# Substitutions in a minibinder against a plant PB1 domain protein

The target was a PB1 domain-containing protein from Rhamnella rubrinervis, and the binder was a 70-residue design with an N-terminal loop and two helices.

Target sequence: MGGSGTLGNRQGGYSTAASDSSTVKIKALFYIEGTPTLSASDGKLQIAEGGLPHIVYLRNDVSYEQFKKIIWSLTPGYCHCIGCYTVCYYLPGQGLIALKTEDDMKNMLEEFNVLNRIQKSLMLKIFVDG

Starting binder: SPSRSLVTPAYQREELPGKIARTRRDIRMMERFLRQFGGSAAAPRVRRLLRRFRRRLRRHRRMLRAALAA

Modelled complex:
Amino acid sequence: MGGSGTLGNRQGGYSTAASDSSTVKIKALFYIEGTPTLSASDGKLQIAEGGLPHIVYLRNDVSYEQFKKIIWSLTPGYCHCIGCYTVCYYLPGQGLIALKTEDDMKNMLEEFNVLNRIQKSLMLKIFVDG
Amino acid sequence: SPSRSLVTPAYQREELPGKIARTRRDIRMMERFLRQFGGSAAAPRVRRLLRRFRRRLRRHRRMLRAALAA
């Protein structure tokens, strides 16, 4: 299984298919119209109102275009009918952070991966409030 | 990157008025549609969207009030 070559002599993509458990994926929870707040007493995230979260496993190398397509698939009535959505995410110890650009997404993934090395059960919580 | 925008009360005071205004505009549009075409095949979908947008408006107004009190 250990071949590393993918799109030619490097088979990283094929080993991905054959070594599914070794691929790093981020478990993300997408809250559509969920309202995140930070508790005044301990600063912990609370989620008031909104729909059920959607579980999505993000690859570490997700593109911004793929990220936007995921959000669009979860909000089929928003962009076609009335308006754009806004996005923020939660990082433990840092709070709620706005996501407006591709660089914001890349920073989110990088910082979450650092935290995930410390606590492997972490889930990335993303809020779309369209 | 250190240029992150934290979602703080100050951030919300800047962002929510625009979101509220857009949501109100969309609500008015849907209400006008239902006054003219409430019996049409599209009306049930518009009623569902209107309920979602009214909930969004209430939520954003509460968030803005909280940010203003902070």
């Amino acid at each position: 299984m250990g071949g590393s070559g993918t799109l030619g002599n490097r088979q990283g993509g094929y080993s991905t298919a054959a070594s599914d458990s070794s691929t790093v994926k981020i478990k993300a929870l997408f809250y559509i119209e969920g309202t995140p707040t930070l508790s005044a007493s301990d600063g912990k995230l609370q989620i008031a109102e909104g729909g059920l979260p959607h579980i999505v496993y993000l690859r570490n190398d997700v593109s911004y275009e793929q990220f936007k397509k995921i959000i669009w698939s979860l909000t089929p009535g928003y962009c076609h009918c009335i308006g754009c959505y806004t996005v923020c995410y939660y990082l433990p110890g840092q709070g709620l952070i706005a996501l407006k650009t591709e660089d914001d997404m890349k920073n989110m993934l990088e910082e979450f991966n650092v935290l995930n090395r410390i606590q492997k059960s972490l889930m990335l919580k993303i809020f779309v409030d369209g | 990157s250190p240029s992150r925008s934290l979602v703080t009360p100050a951030y919300q005071r800047e962002e929510l008025p625009g979101k509220i205004a857009r949501t109100r505009r969309d609500i008015r549009m849907m209400e006008r549609f239902l006054r003219q075409f409430g019996g049409s095949a599209a009306a049930p979908r518009v009623r569902r969207l209107l309920r979602r947008f009214r909930r969004r408006l209430r939520r954003h107004r509460r968030m803005l009030r909280a940010a203003l009190a902070a």

The site on the target included a strand carrying Leu96, Ile97 and Ala98, a helical patch around Tyr78, and the acidic residues Glu33, Glu49 and Asp129. Nothing was measured in a lab: every structure and effect was a computer prediction. Each step was made on, and compared with, the best design so far, called the working design.

## Step 1: R52K

Taken alone, R52K was predicted to bind about as tightly as the working design and was not kept. In the binder's second helix, lysine rested against target Tyr78 as arginine had, one long, positive side chain standing in for another.

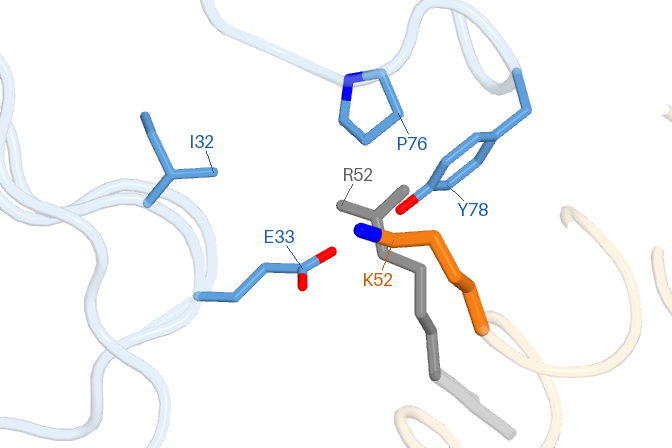
R52K near target Glu33, Pro76 and Tyr78, with the old side chain gray, the new one orange and target residues blue. Only one of the repeated predictions is pictured each time, with dashes for its possible hydrogen bonds; only those that persist from model to model count as bonds in the text.

## Step 2: R4F/V7K/R45F/R56N

For R4F/V7K/R45F/R56N, the prediction was greatly weakened binding, and the set was dropped. In the binder's loop, Arg4 had paired with target Glu111, and Val7 had lain against target Leu96, Ile97 and Ala98. In the second helix, Arg45 had grazed target Cys81, and Arg56 had hydrogen-bonded to target Gly130. The variant could not be placed reliably, so no single substitution could be blamed.

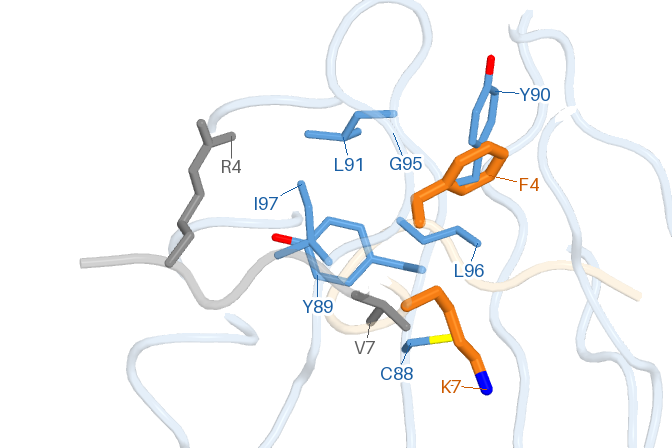
V7K and R4F overlaid on the earlier pose, near target Cys88, Leu96 and Ile97.

## Step 3: R62L

With R62L made, the binder was expected to bind about equally well, so Arg62 stayed. This second-helix position lost its salt bridge to target Glu49, while binder Leu49 gained contact with target Tyr78. The bridge appeared dispensable, or its loss was offset.

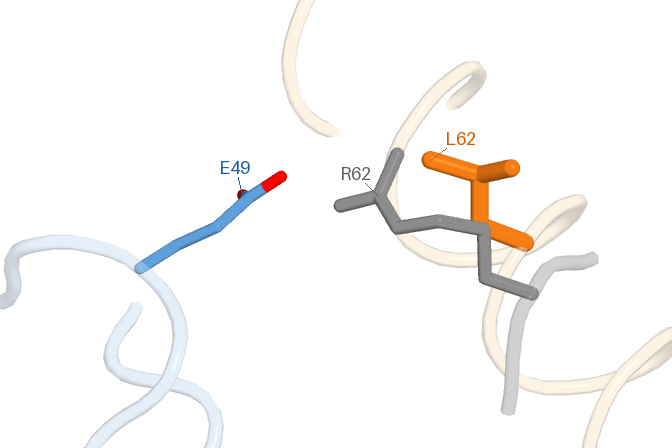
R62L beside target Glu49.

## Step 4: M30F

With M30F included, modelled binding tracked the working design closely, and the substitution was set aside. Met30, in the first helix, had leaned on target Ile82, whereas phenylalanine found no lasting partner. That contact probably contributed little.

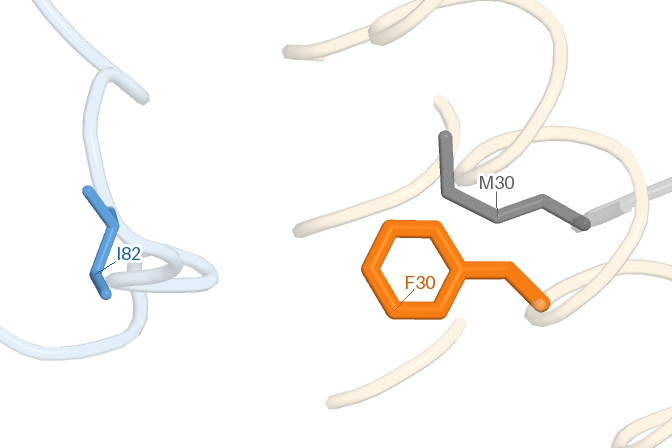
M30F beside target Ile82.

## Step 5: S1R

In the S1R variant, predicted recognition of the target was essentially unchanged, and Ser1 stayed. Serine had made no consistent contact, while arginine formed a salt bridge with target Glu111. An ion pair at a mobile, water-exposed chain end may be worth little.

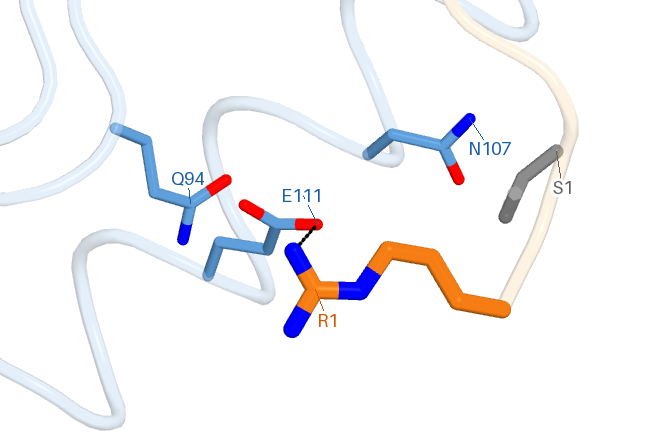
S1R near target Gln94, Asn107 and Glu111.

## Step 6: K19N/R52N/R56Y/R62H

Taken together, K19N/R52N/R56Y/R62H gave a variant predicted to bind far less tightly, and it was discarded. First-helix Lys19 had bonded to target Thr86 and Asp129, and the three arginines had met target Tyr78, Gly130 and Glu49, respectively. No dependable binding geometry emerged. Removing so much positive charge near an acidic surface was a plausible cause.

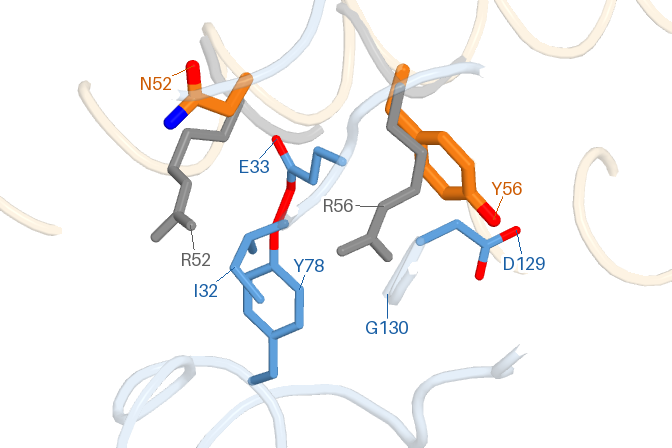
R56Y and R52N overlaid on the earlier pose, near target Glu33, Tyr78 and Asp129.

## Step 7: V7L

The computed call for V7L was much weaker binding, so Val7 stayed. This loop valine had shared a backbone hydrogen bond with target Leu96 and nestled against Leu96, Ile97 and Ala98. With leucine, the binder's placement became uncertain. Both residues are hydrophobic, so shape probably mattered: valine is smaller, and its beta branching suits an extended backbone.

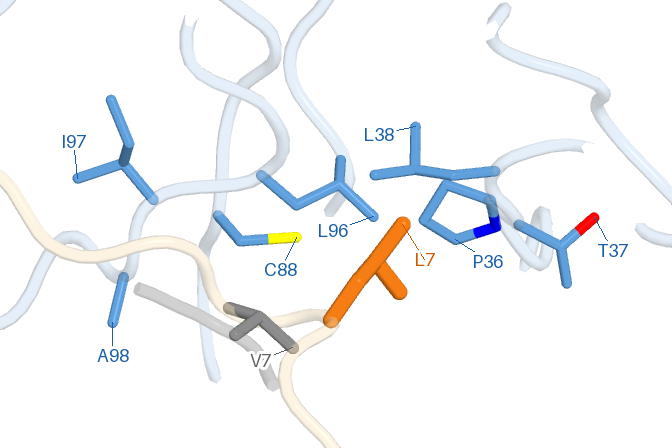
V7L overlaid on the earlier pose, near target Cys88, Leu96, Ile97 and Ala98.

## Step 8: V7Q/M30T/R45K/R56K

Once V7Q/M30T/R45K/R56K was made, the binder was expected to bind far worse, and the set was rejected. The original residues had touched the target at the Leu96 strand, Ile82, Cys81 (marginally) and Gly130, respectively; the new contacts could not be established. A longer, polar residue at position 7 was a reasonable suspect given V7L, but its effect was not isolated.

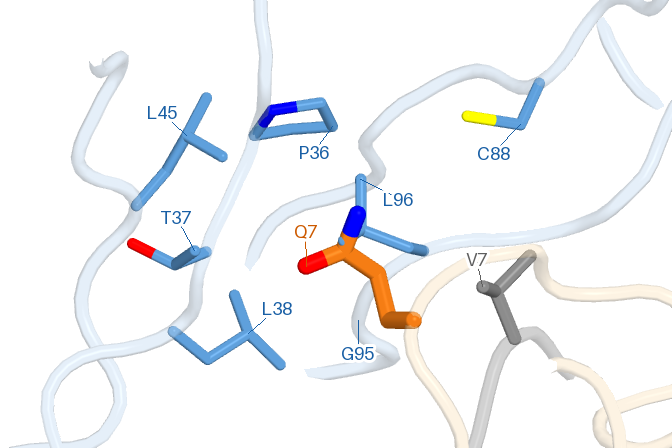
V7Q overlaid on the earlier pose, near target Leu38, Cys88 and Leu96.

## Step 9: Q12Y

With Q12Y included, the binder was predicted to outbind the working design, and replaced it. First-helix Gln12 had lacked a stable partner, while tyrosine just brushed target Pro36. Binder Val7 gained contact with target Cys88, and binder Lys19 traded its salt bridge with target Asp129 for hydrogen bonds to the backbone of Asp129 and Gly130. The benefit may have come partly from this wider resettling.

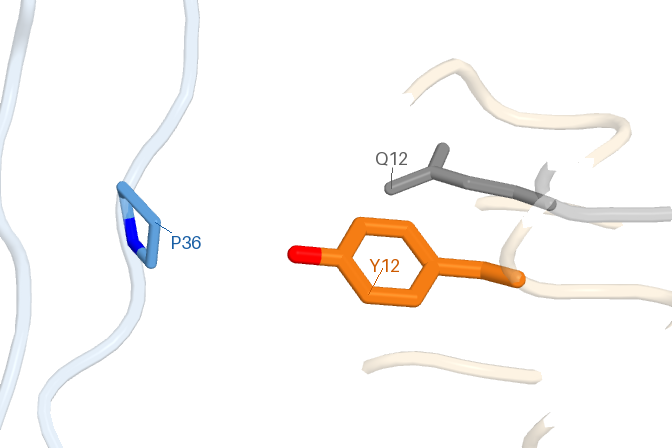
Q12Y beside target Pro36.

## Step 10: Y11F

In the Y11F variant, modelled recognition was intact but no better, so Tyr11 stayed. The first-helix ring kept its contact with target Ala98 and added Thr86 and Lys100. The hydroxyl seemed unnecessary, and the extra contacts brought no evident reward.

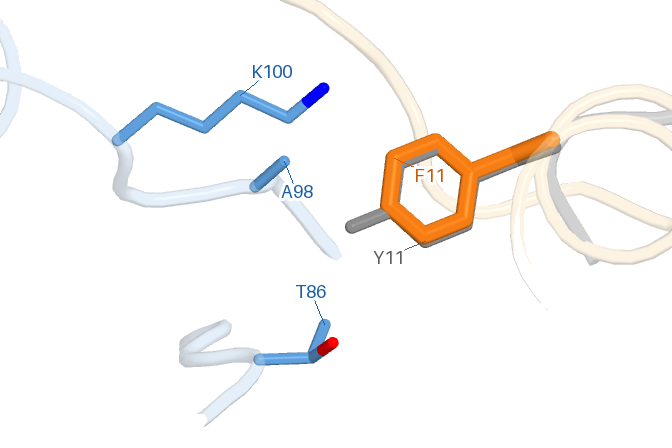
Y11F near target Thr86, Ala98 and Lys100.

## Step 11: R56K

On its own, R56K was predicted to bind less tightly and was not kept. By now, binder Arg56 formed a salt bridge with target Glu33. Lysine lost it and hydrogen-bonded to the backbone of target Gly130, while binder Lys19 lost its own bond there. Charge alone seemed insufficient without arginine's reach and broad guanidinium group.

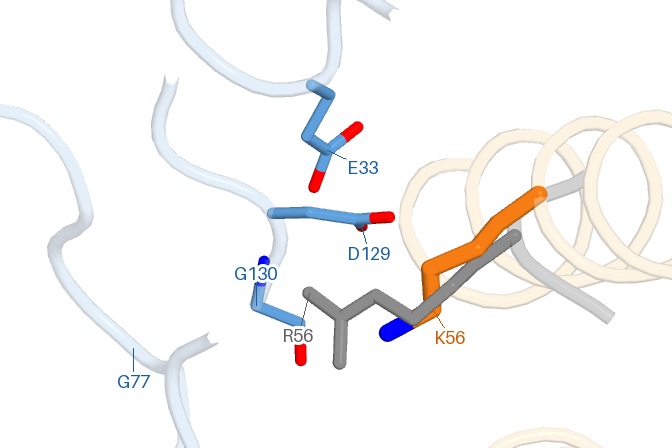
R56K near target Glu33, Asp129 and Gly130.

## Step 12: S1F

For S1F, computed binding was about unchanged, and the working design stood. Serine had only skimmed target Asn107, and phenylalanine settled against nothing, again suggesting that the binder's tip mattered little.

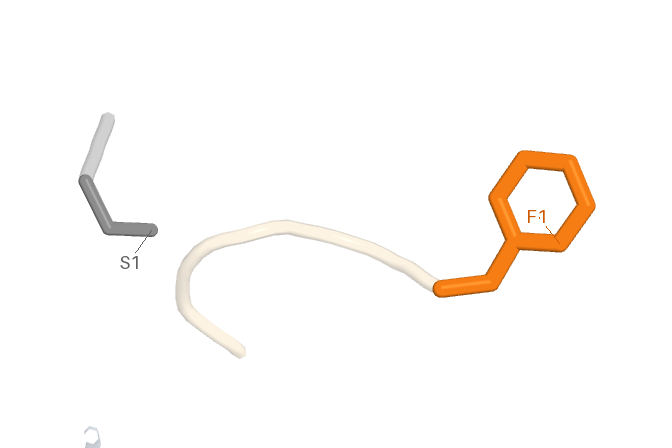
S1F with the old binder overlaid on the new pose and no target residue close enough to draw.

## Step 13: R52F

With R52F made, the binder was expected to bind better, and the substitution was carried forward. Arg52 had no persistent contact in the working design, whereas phenylalanine lay against target Glu33 and Pro76. A rigid, nonpolar ring probably covered this patch better than flexible arginine or lysine could.

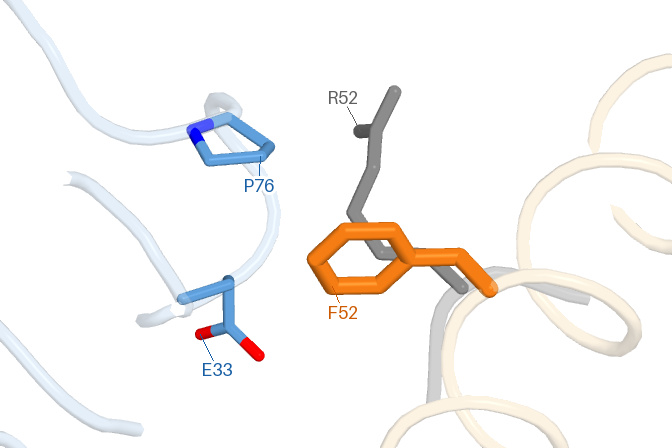
R52F near target Glu33 and Pro76.

## Step 14: M63Q

Carrying M63Q, the binder stayed close to the working design in predicted affinity, so Met63 remained. Both side chains reached from the second helix to target Thr35, which apparently tolerated a polar neighbour of similar length.

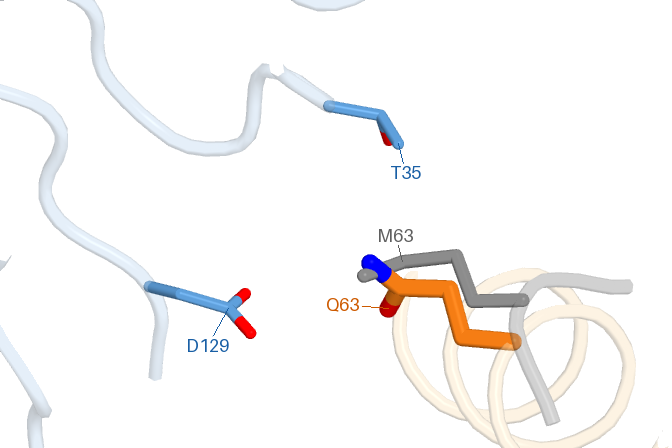
M63Q near target Thr35 and Asp129.

## Step 15: R59Q

In the R59Q variant, predicted recognition was poorer, and Arg59 stayed. This second-helix arginine had formed salt bridges with target Glu33 and Asp129, while glutamine barely reached target Thr35 and Glu49. Binder Lys19 regained its bridge to Asp129, apparently without making up for the lost charge.

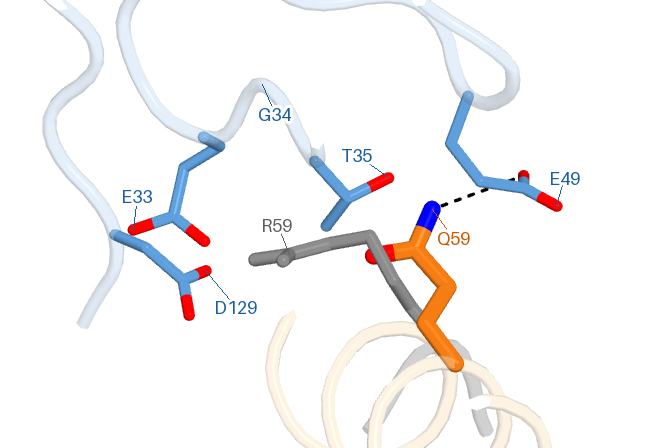
R59Q near target Glu33, Thr35, Glu49 and Asp129.

## Step 16: S5T/L49A/M63Q/A66R

Taken as a set, S5T/L49A/M63Q/A66R was predicted to tighten binding and gave the new working design. In the loop, Thr5 kept serine's backbone hydrogen bond with target Ala98 and also packed against it. In the second helix, Ala49 met target Tyr78, which leucine had not steadily done, and binder Phe52 and Phe53 joined it. Gln63 kept contact with target Thr35, and position 66 remained unengaged.

The smaller Ala49 may have let the rings approach Tyr78, and threonine's extra methyl may have helped, but neither was tested alone.

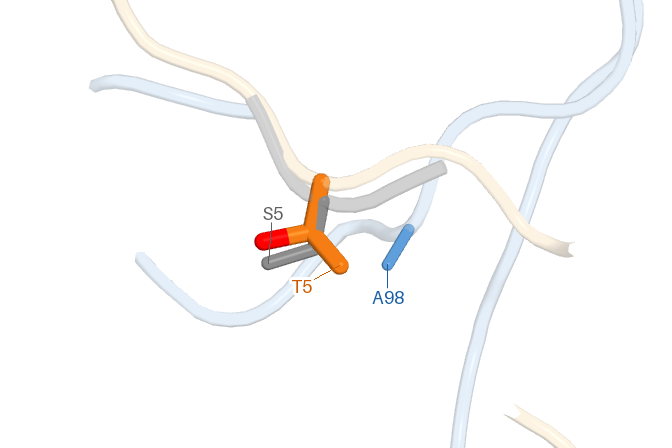
S5T beside target Ala98.

## Step 17: E15Q

The computed call for E15Q was improved binding, and it was adopted. First-helix Glu15 had formed a salt bridge with target Lys100, while glutamine only grazed target Thr86, which by itself did not explain the gain. However, binder Thr5 now hydrogen-bonded to Lys100, and binder Tyr12 settled onto target Pro36 and Thr37. Giving up the bridge may have let these residues fit better.

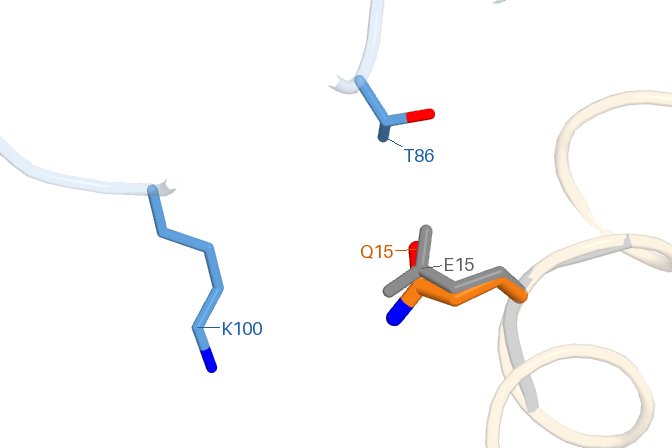
E15Q near target Thr86 and Lys100.

## Step 18: R56E

Once R56E was made, the binder was expected to bind far worse, so Arg56 stayed. The salt bridge to target Glu33 gave way to a negative charge close to both Glu33 and Asp129, and binder Tyr12 lost its hold on target Thr35 and Pro36. Binder Arg55 paired with Glu33 instead, but repulsion probably dominated, consistent with the milder loss for lysine.

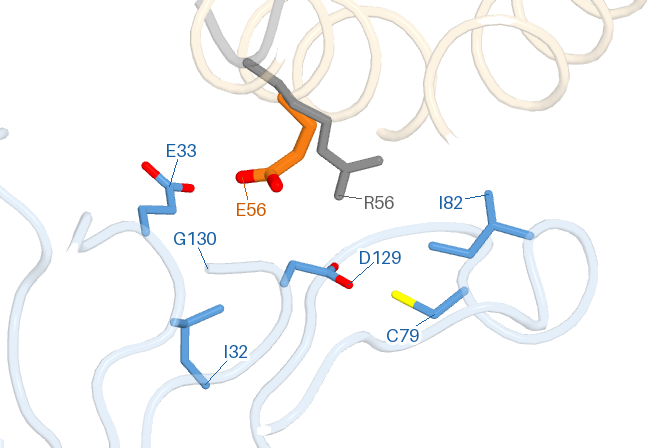
R56E near target Glu33, Asp129 and Gly130.

## Step 19: R59H

With R59H included, the binder was predicted to underperform the working design, and the substitution was dropped. Histidine hydrogen-bonded to target Thr35 and Glu49 but lacked arginine's bridges to target Glu33 and Asp129. Binder Arg66 also lost a bridge it had acquired to Glu49. Like glutamine, shorter and mostly neutral histidine seemed ill suited to this acidic cluster.

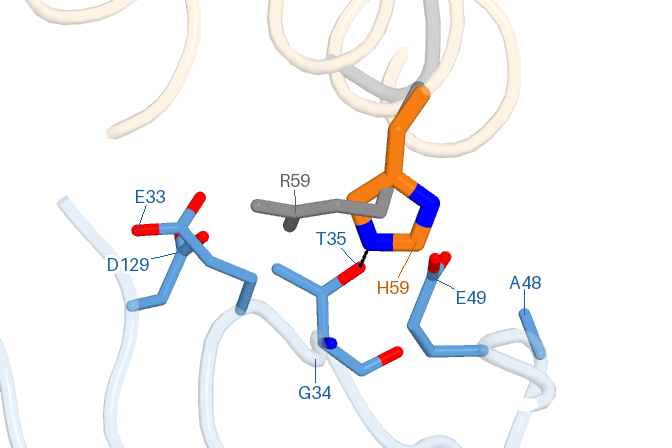
R59H near target Glu33, Thr35, Glu49 and Asp129.

## The final design

The best design came from step 17 and carried S5T/Q12Y/E15Q/L49A/R52F/M63Q/A66R. It was predicted to bind far better than the start, with a confidently modelled interface.

Final binder: SPSRTLVTPAYYREQLPGKIARTRRDIRMMERFLRQFGGSAAAPRVRRALRFFRRRLRRHRRQLRRALAA

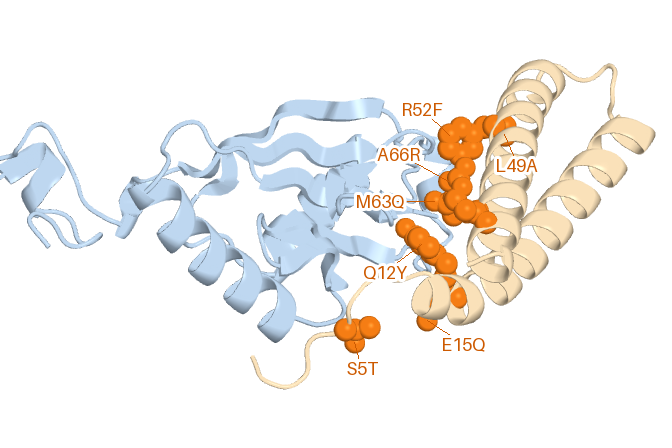
The final complex, with the target pale blue, the binder pale orange and side chains that differ from the start as orange spheres.

## What this target wants from a binder

The predictions favored a binder loop paired backbone to backbone with target Leu96 and Ala98, through Val7 and Thr5. Compact, branched valine appeared especially important at position 7.

They also favored arginine at binder positions 56 and 59, facing the acidic patch of target Glu33 and Asp129. Binder Lys19 and His60 engaged Asp129 too, though neither was varied alone. Aromatic rings helped at position 12, against target Pro36, and at position 52, against target Pro76 and Tyr78. Neutral glutamine was preferred to glutamate at position 15. Thr5, Ala49, Gln63 and Arg66 were favored only as a group, and the single substitutions at positions 1, 11, 30, 62 and 63 made little difference.

The predictions argued against enlarging Val7, against shortening or neutralizing Arg56 or Arg59, and strongly against placing a negative charge at position 56.